Designing an antibody Fv against a helix-turn-helix protein

A surface that mixes charged side chains, exposed backbone and nonpolar patches poses a chemical problem: a binder must fit its shape while compensating for the water it strips from polar groups. The target here, a putative DNA-binding protein with a helix-turn-helix domain from a viral metagenome, presents such a surface.

Target sequence: MESKRNNLEINADILRVAQGGALKTHIVYGANLNFEVVKGYLERLIGSGLLRHDPPRYYATEKGVMYLTRFNSLVRCM

Starting antibody Fv: VH: QVQLQESGAEVMKPGASVKISCKATGYIFKLSGMEWVKQRPGHGLEWIGEIEPYDNEGYYNEKFKGKATFTADTSSNTAYMQLSSLTSEDSAVYYCARGDKVLAYWGQGTTLTVSS VL: DIELTQSPATLSVTPGDSVSLSCRASQSVYKHLHWYQQKSHESPRLLIKYATTLESGIPSRFSGSGSGTDFTLSINSVETEDFGMYFCQQRFRTPFTFGGGTKLEIK

Co-folded model of the target and the binder:
């Protein structure tokens, strides 16, 4: 059993925390990350259109919620 | 229990500055932001802005840029809002509220009266 | 800025009546719409979060509905403790604006 999350899981955790509008601090602690690692994930999620940044808050976009829904469905099939 | 205790009422003259405090207890101060809301009779509620606890950076409603300045002191678990160049338009009740995803926890309000 | 228009401005009712309060946003805020009650000389109290979710400790006679631009707060069988001001707030995009409020008063 793998103890580390893959990038798909980490993306889902961030998007789950960010559904209601989250400060970076909320994301770091809620997705079990650190402030250095979170920078790269936030940049990639924003660049992919899954997350939007309305400083200081981050929100899962409609596309991000769709990702999360599909991720959750896939996990349930496993 | 989460509690937000604001400083007492203030009576100030036009042109002065005032600093309102909001002391937080019952939670880990750095894990939530702090938001500030203005309420004048007849004008409802206005969101002033918020402070991000990680970097102590303030983010402001454009209407209050240059008027309000946020700081926080993690050693005393206290957030501050300074209002500068006071005018009668600044007379209001000012609330702090814990900056979670929604505003479930509010201070009791600080009444500011600016009289000429 | 996203404008929130609340109607009616004042609603006069008798205890026991059921009422609905409207909040309309100038653009979609999806479900990022929250309702607060404010009694005289008190801080706002969160009632409904994310348009429809009842905050813990709030009586079940309160309910919320809507998404996008049109939202409703309903009170089934108003009690005397319910009189006061009601505000909606959007938290979709800064600045997190409030509606102008609806005053619920005794007829």
């Amino acid at each position: 059993m793998e103890s580390k999350r893959n990038n798909l899981e980490i993306n889902a955790d961030i998007l789950r925390v960010a559904q209601g509008g989250a400060l970076k601090t909320h994301i770091v602690y809620g997705a079990n990350l650190n402030f250095e690692v979170v920078k790269g994930y936030l940049e990639r999620l924003i660049g992919s259109g899954l997350l939007r940044h309305d400083p200081p808050r981050y929100y899962a976009t409609e596309k991000g919620v769709m990702y999360l829904t599909r991720f959750n469905s896939l996990v349930r099939c496993m | 229990q989460v509690q937000l205790q604001e400083s007492g009422a203030e009576v100030m003259k036009p042109g002065a500055s005032v600093k309102i405090s909001c002391k937080a207890t019952g939670y880990i101060f750095k894990l939530s932001g702090m938001e500030w809301v203005k309420q004048r009779p007849g004008h409802g509620l206005e969101w002033i802005g918020e402070i991000e606890p990680y970097d102590n950076e303030g983010y402001y409603n454009e209407k209050f840029k240059g008027k309000a300045t946020f700081t926080a002191d993690t050693s005393s678990n206290t957030a501050y809002m300074q209002l500068s160049s006071l005018t009668s338009e600044d007379s209001a009740v000012y609330y702090c509220a814990r900056g979670d995803k929604v505003l479930a926890y509010w201070g009791q309000g600080t009444t500011l009266t600016v009289s000429s | 800025d996203i404008e929130l228009t609340q109607s009616p401005a004042t609603l006069s009712v008798t205890p026991g009546d059921s009422v609905s309060l409207s909040c309309r946003a100038s653009q979609s805020v999806y479900k990022h719409l929250h309702w607060y009650q404010q009694k005289s000389h008190e801080s706002p109290r969160l009632l409904i979060k994310y348009a429809t979710t009842l905050e813990s400790g709030i009586p079940s006679r309160f309910s919320g509905s809507g998404s996008g631009t049109d939202f409703t707060l309903s009170i089934n069988s108003v009690e005397t403790e319910d009189f006061g001001m009601y505000f909606c707030q959007q938290r979709f995009r800064t600045p997190f604006t409030f509606g102008g409020g609806t005053k619920l008063e005794i007829k």

All structures and binding outcomes here come from computation, and none is measured. Residues are numbered sequentially along each chain, not by an antibody scheme. Each mutant is made from, and compared with, the best design so far, called the parent sequence.

The first mutant carries light-chain F92→I in CDR-L3. The phenylalanine rests against target R52 and hydrogen-bonds to it through the backbone. What does this substitution do to affinity?

Result: It lowers predicted affinity. Isoleucine keeps the backbone bond but leans on target Y59, and light-chain Y30 loses contact with target E62. A side chain branched so near the backbone may fit awkwardly here.

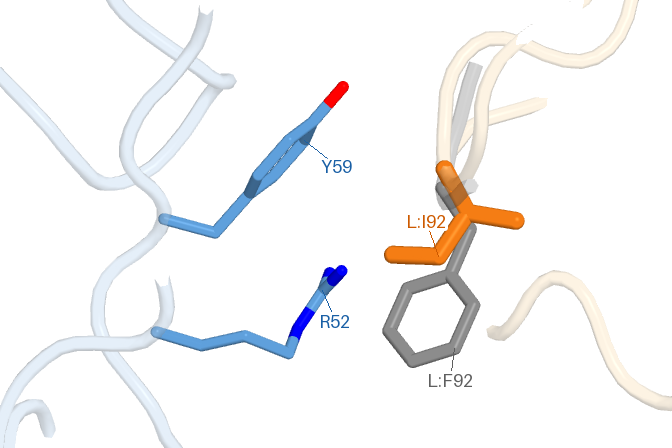
Light-chain F92→I beside target R52 and Y59, with the old side chain gray, the new one orange and target residues blue. These views use one predicted model apiece and draw its polar contacts as dashes; the text goes by what most predictions agree on, which may be fewer bonds.

This mutant combines heavy-chain E50→Q and Y54→R in CDR-H2 with D100→A in CDR-H3. The glutamate touches target P56 and forms a salt bridge with R57, the tyrosine meets target F35, and the aspartate's backbone bonds to target R57. Where does it land relative to the parent sequence?

Result: Far below it in predicted binding, with no reliably modelled complex. Removing acids and adding a base near a target arginine is plausibly unfavorable, but no single substitution can be blamed.

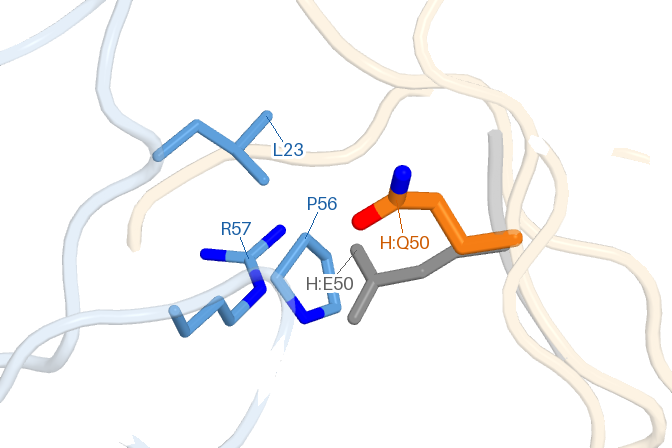
Heavy-chain E50→Q, overlaid on the parent's pose, with target L23, P56 and R57.

Heavy-chain Y59→L replaces a CDR-H2 tyrosine that lies against target P55 and P56. Does it leave binding unchanged?

Result: No, predicted binding drops sharply, and the antibody's placement becomes uncertain. Flat aromatic rings sit well against prolines, and leucine probably cannot supply the same surface.

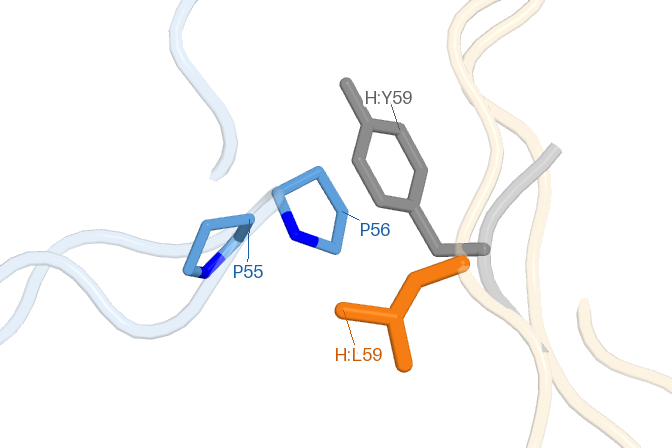
Heavy-chain Y59→L, overlaid on the parent's pose, with target P55 and P56.

Light-chain F92→S puts a small polar residue in place of the ring resting on target R52. What happens to affinity?

Result: Predicted affinity rises, and this mutant becomes the parent sequence. Serine keeps the backbone bond to target R52 without the packing. The heavy-chain G99 backbone gains a bond to target H26, while light-chain Y30 leaves target E62. The ring appears dispensable, though the local contacts do not explain the gain.

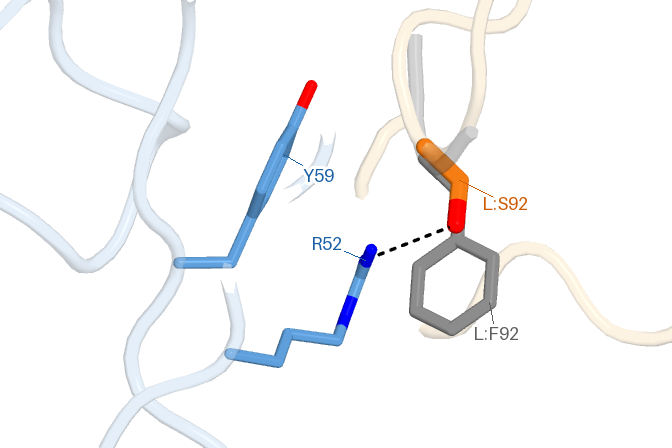
Light-chain F92→S with target R52 and Y59.

Next come heavy-chain G33→S and Y59→L with light-chain Y50→F. The CDR-H1 glycine grazes target L23, the heavy-chain tyrosine covers target P55 and P56, and the CDR-L2 tyrosine lies over target G20. Where does this mutant stand against the parent sequence?

Result: Far below it in the prediction. The new serine bonds to target R57 and phenylalanine still covers G20, but leucine reaches only P56. Heavy-chain E52 and G99 also lose hydrogen bonds. The leucine is a likely contributor, since it is costly alone.

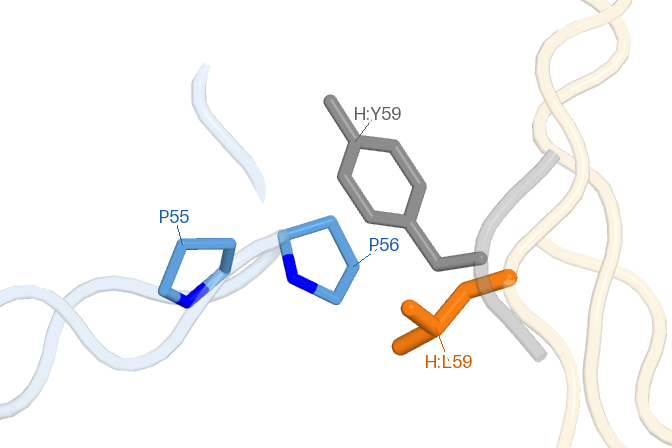
Heavy-chain Y59→L with target P55 and P56.

Light-chain R91→W, S92→Q and T94→H all fall in CDR-L3. The old residues bond through their backbones to target Y59, R52 and D54 respectively. The threonine hydroxyl also bonds to D54, and the arginine sits near the similarly charged target R57. Is binding unchanged?

Result: No, computed binding falls steeply, and no dependable pose emerges. Bulkier side chains may disturb the loop's backbone bonds, outweighing any relief of charge repulsion.

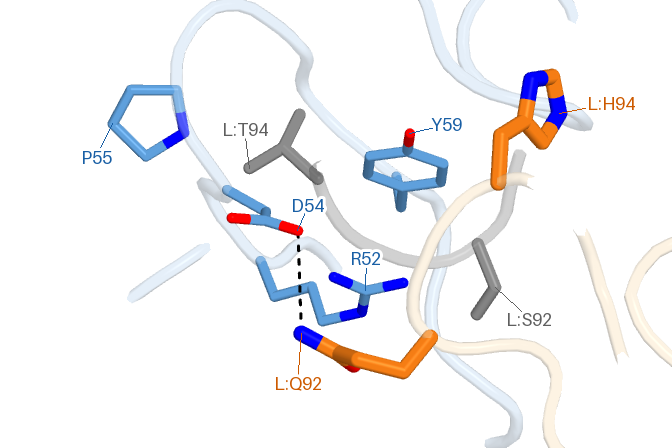
Light-chain S92→Q and T94→H with target R52, D54, P55 and Y59.

Heavy-chain E50→S shortens and neutralizes the residue that touches target P56 and pairs with R57. What does this do to affinity?

Result: It lowers modelled affinity. Serine only brushes target P56, and several surrounding contacts rearrange. The missing salt bridge to target R57 is the likeliest cause.

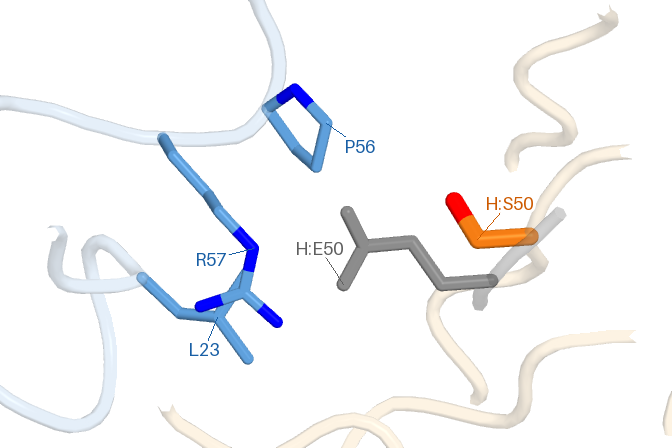
Heavy-chain E50→S with target L23, P56 and R57.

Heavy-chain G99→S adds a side chain to a CDR-H3 glycine whose backbone bonds to target H26 and R57. Where does this mutant land?

Result: Below the parent sequence in predicted binding. Serine keeps the bond to target H26 and reaches R57 with its hydroxyl instead of its backbone, while heavy-chain S32 gains a backbone bond to target H26. These contacts offer no clear reason for the decline.

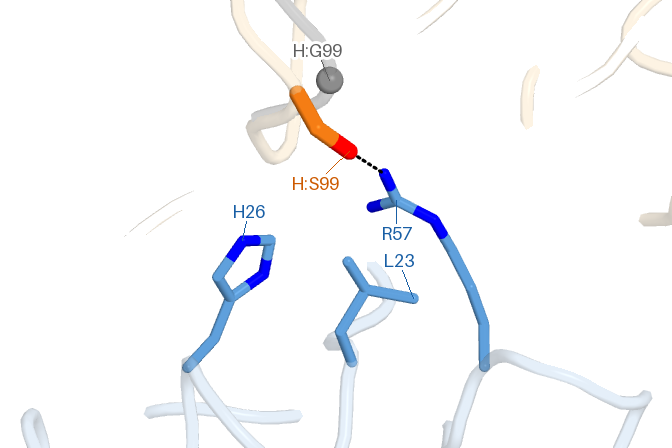
Heavy-chain G99→S with target L23, H26 and R57.

Heavy-chain E35→N places a shorter, neutral amide where a CDR-H1 glutamate forms a salt bridge with target R57. Does binding stay the same?

Result: No, predicted binding is much weaker, and the complex cannot be modelled with confidence. This suggests that the charge pair is an important anchor.

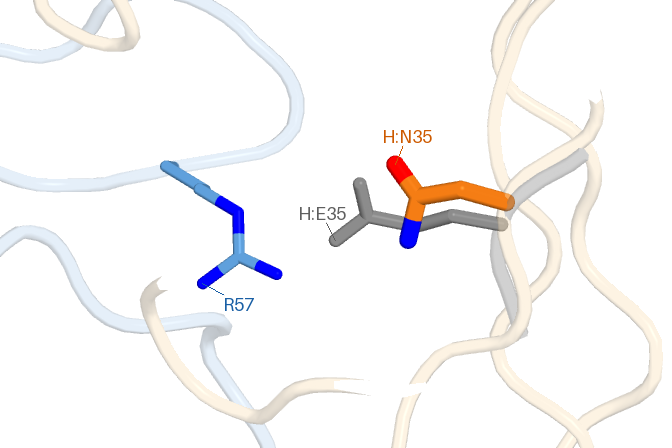
Heavy-chain E35→N with target R57.

Heavy-chain G99→S now comes with light-chain T94→S and F96→L in CDR-L3. The glycine bonds to target H26 and R57, the threonine bonds to target D54, and the phenylalanine presses against target R57. What does the combination do to affinity?

Result: It raises predicted affinity, and all three substitutions enter the parent sequence. Heavy-chain S99 bonds to target R57, which loses its bond to heavy-chain D100 and is only grazed by light-chain L96. Light-chain S94 holds target D54 and adds a bond to the P55 backbone, while light-chain Y50 and S92 gain bonds to target G20 and Y59. Since heavy-chain S99 is unfavorable alone, the smaller light-chain residues may provide room for a better fit.

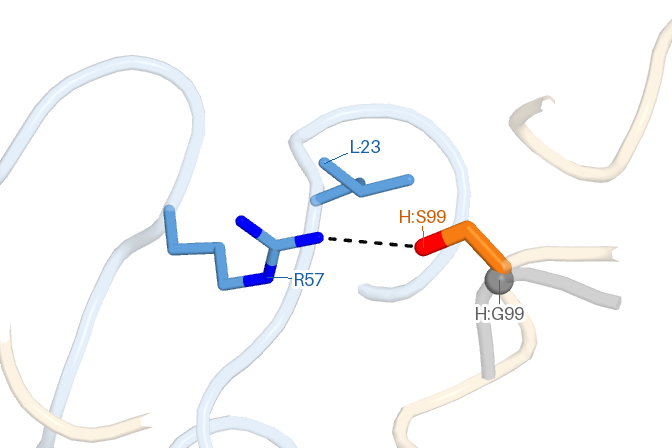
Heavy-chain G99→S with target L23 and R57.

Heavy-chain S99→D exchanges the hydroxyl bonded to target R57 for a carboxylate. Where does this mutant fall relative to the parent sequence?

Result: Above it in computed binding, so the aspartate is carried forward. It forms a salt bridge with target R57, touches L23 and bonds to H26 through its backbone. Heavy-chain K30 gains a backbone bond to target T25, and light-chain L96 settles against target R57. Arginine's broad charged tip can engage several acids at once, which probably explains the benefit.

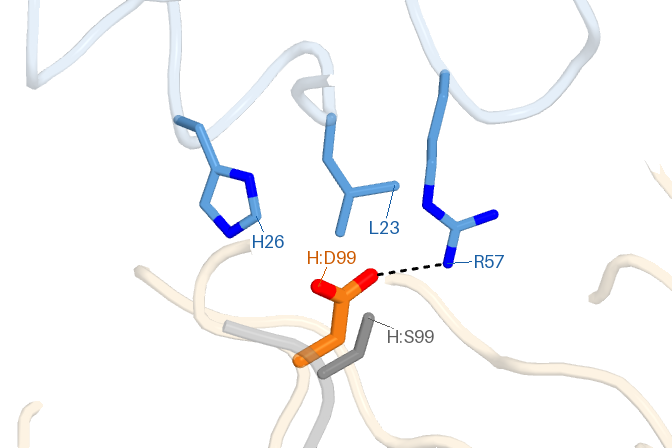
Heavy-chain S99→D with target L23, H26 and R57.

Light-chain S92→F returns the starting ring to a position whose backbone now bonds to target R52 and Y59. Does this leave binding unchanged?

Result: Yes, predicted binding is about the same, and serine stays. Phenylalanine keeps the backbone bonds and adds packing on target R52 without evident benefit. Serine's earlier advantage seems to depend on the surrounding sequence.

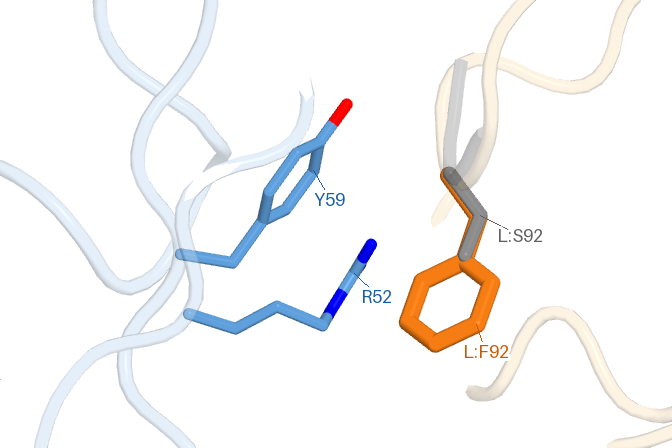
Light-chain S92→F with target R52 and Y59.

Heavy-chain D100→E lengthens a CDR-H3 acid that now only skims target H26. What happens to affinity?

Result: Modelled affinity is essentially unchanged, and aspartate stays. Glutamate makes the same glancing contact, so neither side chain appears closely engaged.

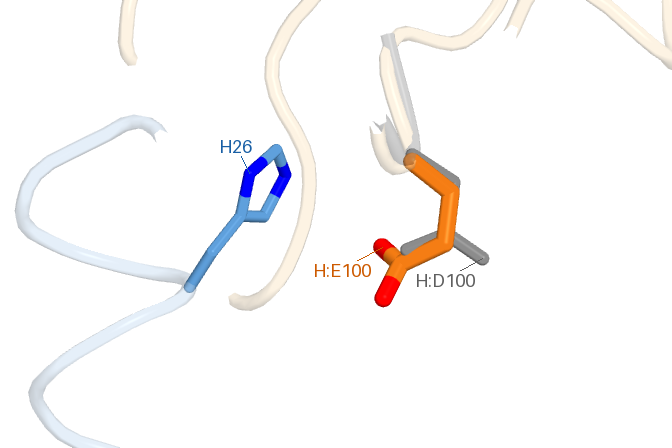
Heavy-chain D100→E with target H26.

Light-chain L96→F puts the starting phenylalanine in place of the leucine lying against target R57. Where does this mutant land?

Result: Far below the parent sequence in predicted binding. The ring still meets target R57, but heavy-chain D99 loses target L23, heavy-chain K30 loses target T25, and light-chain S94 loses target P55. With heavy-chain D99 also beside the arginine, the larger ring may crowd the pocket and shift nearby loops.

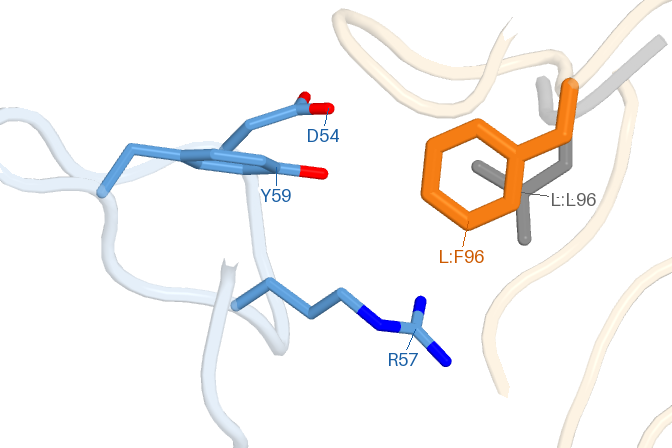
Light-chain L96→F with target D54, R57 and Y59.

This mutant joins heavy-chain G33→L, E35→D and E52→F. The glycine lightly touches target L23 and H26, heavy-chain E35 pairs with target R57, and heavy-chain E52 in CDR-H2 rests on target L23. Is binding unchanged?

Result: No, predicted binding goes far down, leaving no trustworthy pose. The shorter acid may reach target R57 poorly, or the added bulk may clash, and these effects cannot be separated.

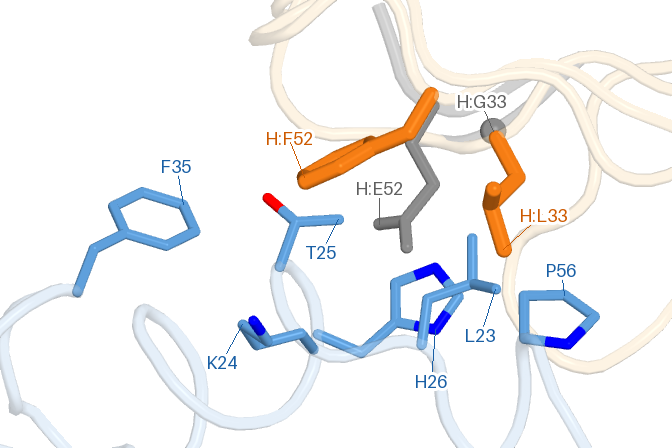
Heavy-chain E52→F and G33→L, overlaid on the parent's pose, with target L23, K24, T25, H26, F35 and P56.

Light-chain S94→T adds a methyl group to the serine that bonds to target D54 and the P55 backbone. What does it do to affinity?

Result: Predicted affinity stays about level, and serine is retained. Threonine keeps those bonds and adds a side-chain bond to target D54, while light-chain L96 loses its packing on target R57. Either small hydroxyl residue seems to serve.

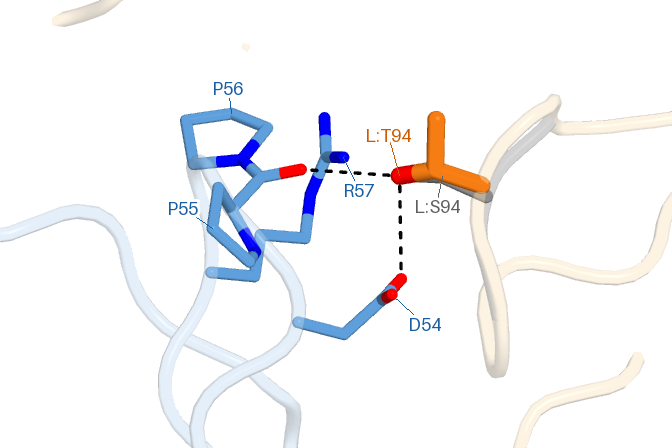
Light-chain S94→T with target D54, P55, P56 and R57.

Heavy-chain Y54→D is combined with light-chain S92→D and L96→M. The tyrosine contacts target F35, the serine backbone bonds to target R52 and Y59, and the leucine flanks target R57. Where does this mutant stand against the parent sequence?

Result: Below it in computed binding. Light-chain D92 gains a salt bridge to target R52 but loses the bond to Y59, and methionine makes only faint contacts. The heavy-chain aspartate still meets target F35, probably a poor neighbor for a charge. Any of these changes could outweigh the new salt bridge.

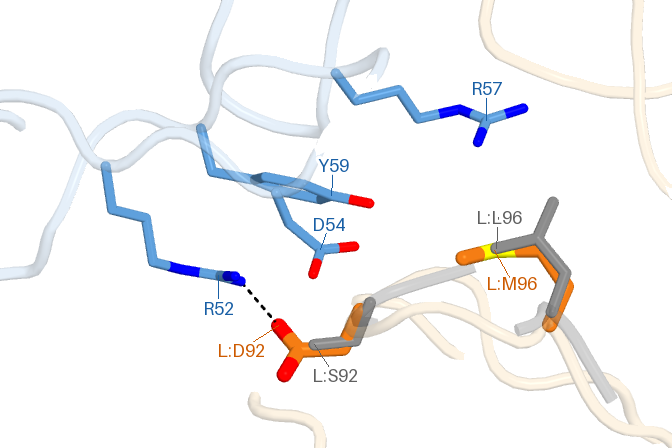
Light-chain S92→D and L96→M with target R52, D54, R57 and Y59.

Light-chain H32→Y enlarges a CDR-L1 ring that sits against target G20 and Y59. Does binding stay the same?

Result: Yes, predicted binding is on par, and histidine stays. Tyrosine keeps the packing and bonds to the backbone of target Q19, while heavy-chain K101 trades its bond to target V17 for contact with G20. The gains and losses may cancel.

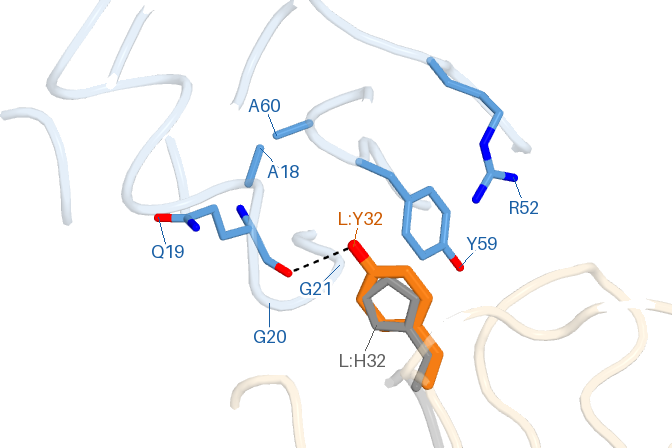
Light-chain H32→Y with target Q19, G20, Y59 and nearby residues.

The best design overall carries heavy-chain G99→D with light-chain F92→S, T94→S and F96→L. Its interface is confidently modelled, and its predicted binding is far better than that of the starting antibody.

Final sequence: VH: QVQLQESGAEVMKPGASVKISCKATGYIFKLSGMEWVKQRPGHGLEWIGEIEPYDNEGYYNEKFKGKATFTADTSSNTAYMQLSSLTSEDSAVYYCARDDKVLAYWGQGTTLTVSS VL: DIELTQSPATLSVTPGDSVSLSCRASQSVYKHLHWYQQKSHESPRLLIKYATTLESGIPSRFSGSGSGTDFTLSINSVETEDFGMYFCQQRSRSPLTFGGGTKLEIK

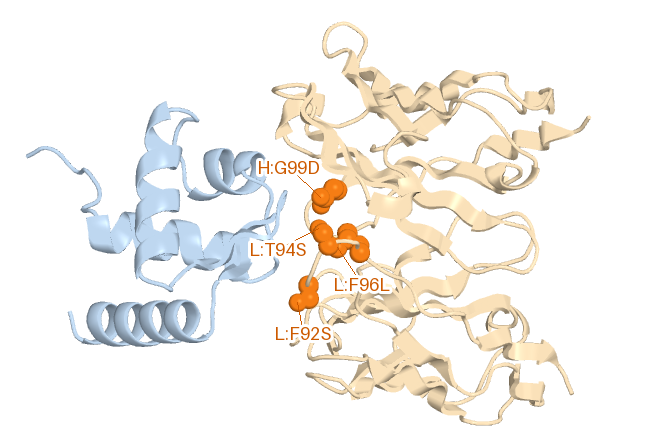
The final complex, with the target pale blue, the antibody pale orange and side chains that differ from the start as orange spheres.

Above all, the predictions favor an acidic pocket around target R57, built from heavy-chain E35, E50 and D99, with leucine at light-chain 96 alongside. They also favor an aromatic ring at heavy-chain 59 over target P55 and P56. Glycine at heavy-chain 33 and tyrosine at heavy-chain 54 are reasonable to keep, though their replacements appear only in combinations.

CDR-L3 holds target R52, D54 and Y59 largely through its backbone. In the final setting, serine or phenylalanine suits light-chain 92 and serine or threonine suits light-chain 94, while heavy-chain 100 accepts either acid and light-chain 32 accepts histidine or tyrosine. The predictions argue against neutralizing the pocket's acids, returning phenylalanine to light-chain 96 in that pocket, placing leucine at heavy-chain 59 or isoleucine at light-chain 92, and enlarging several contact residues at once.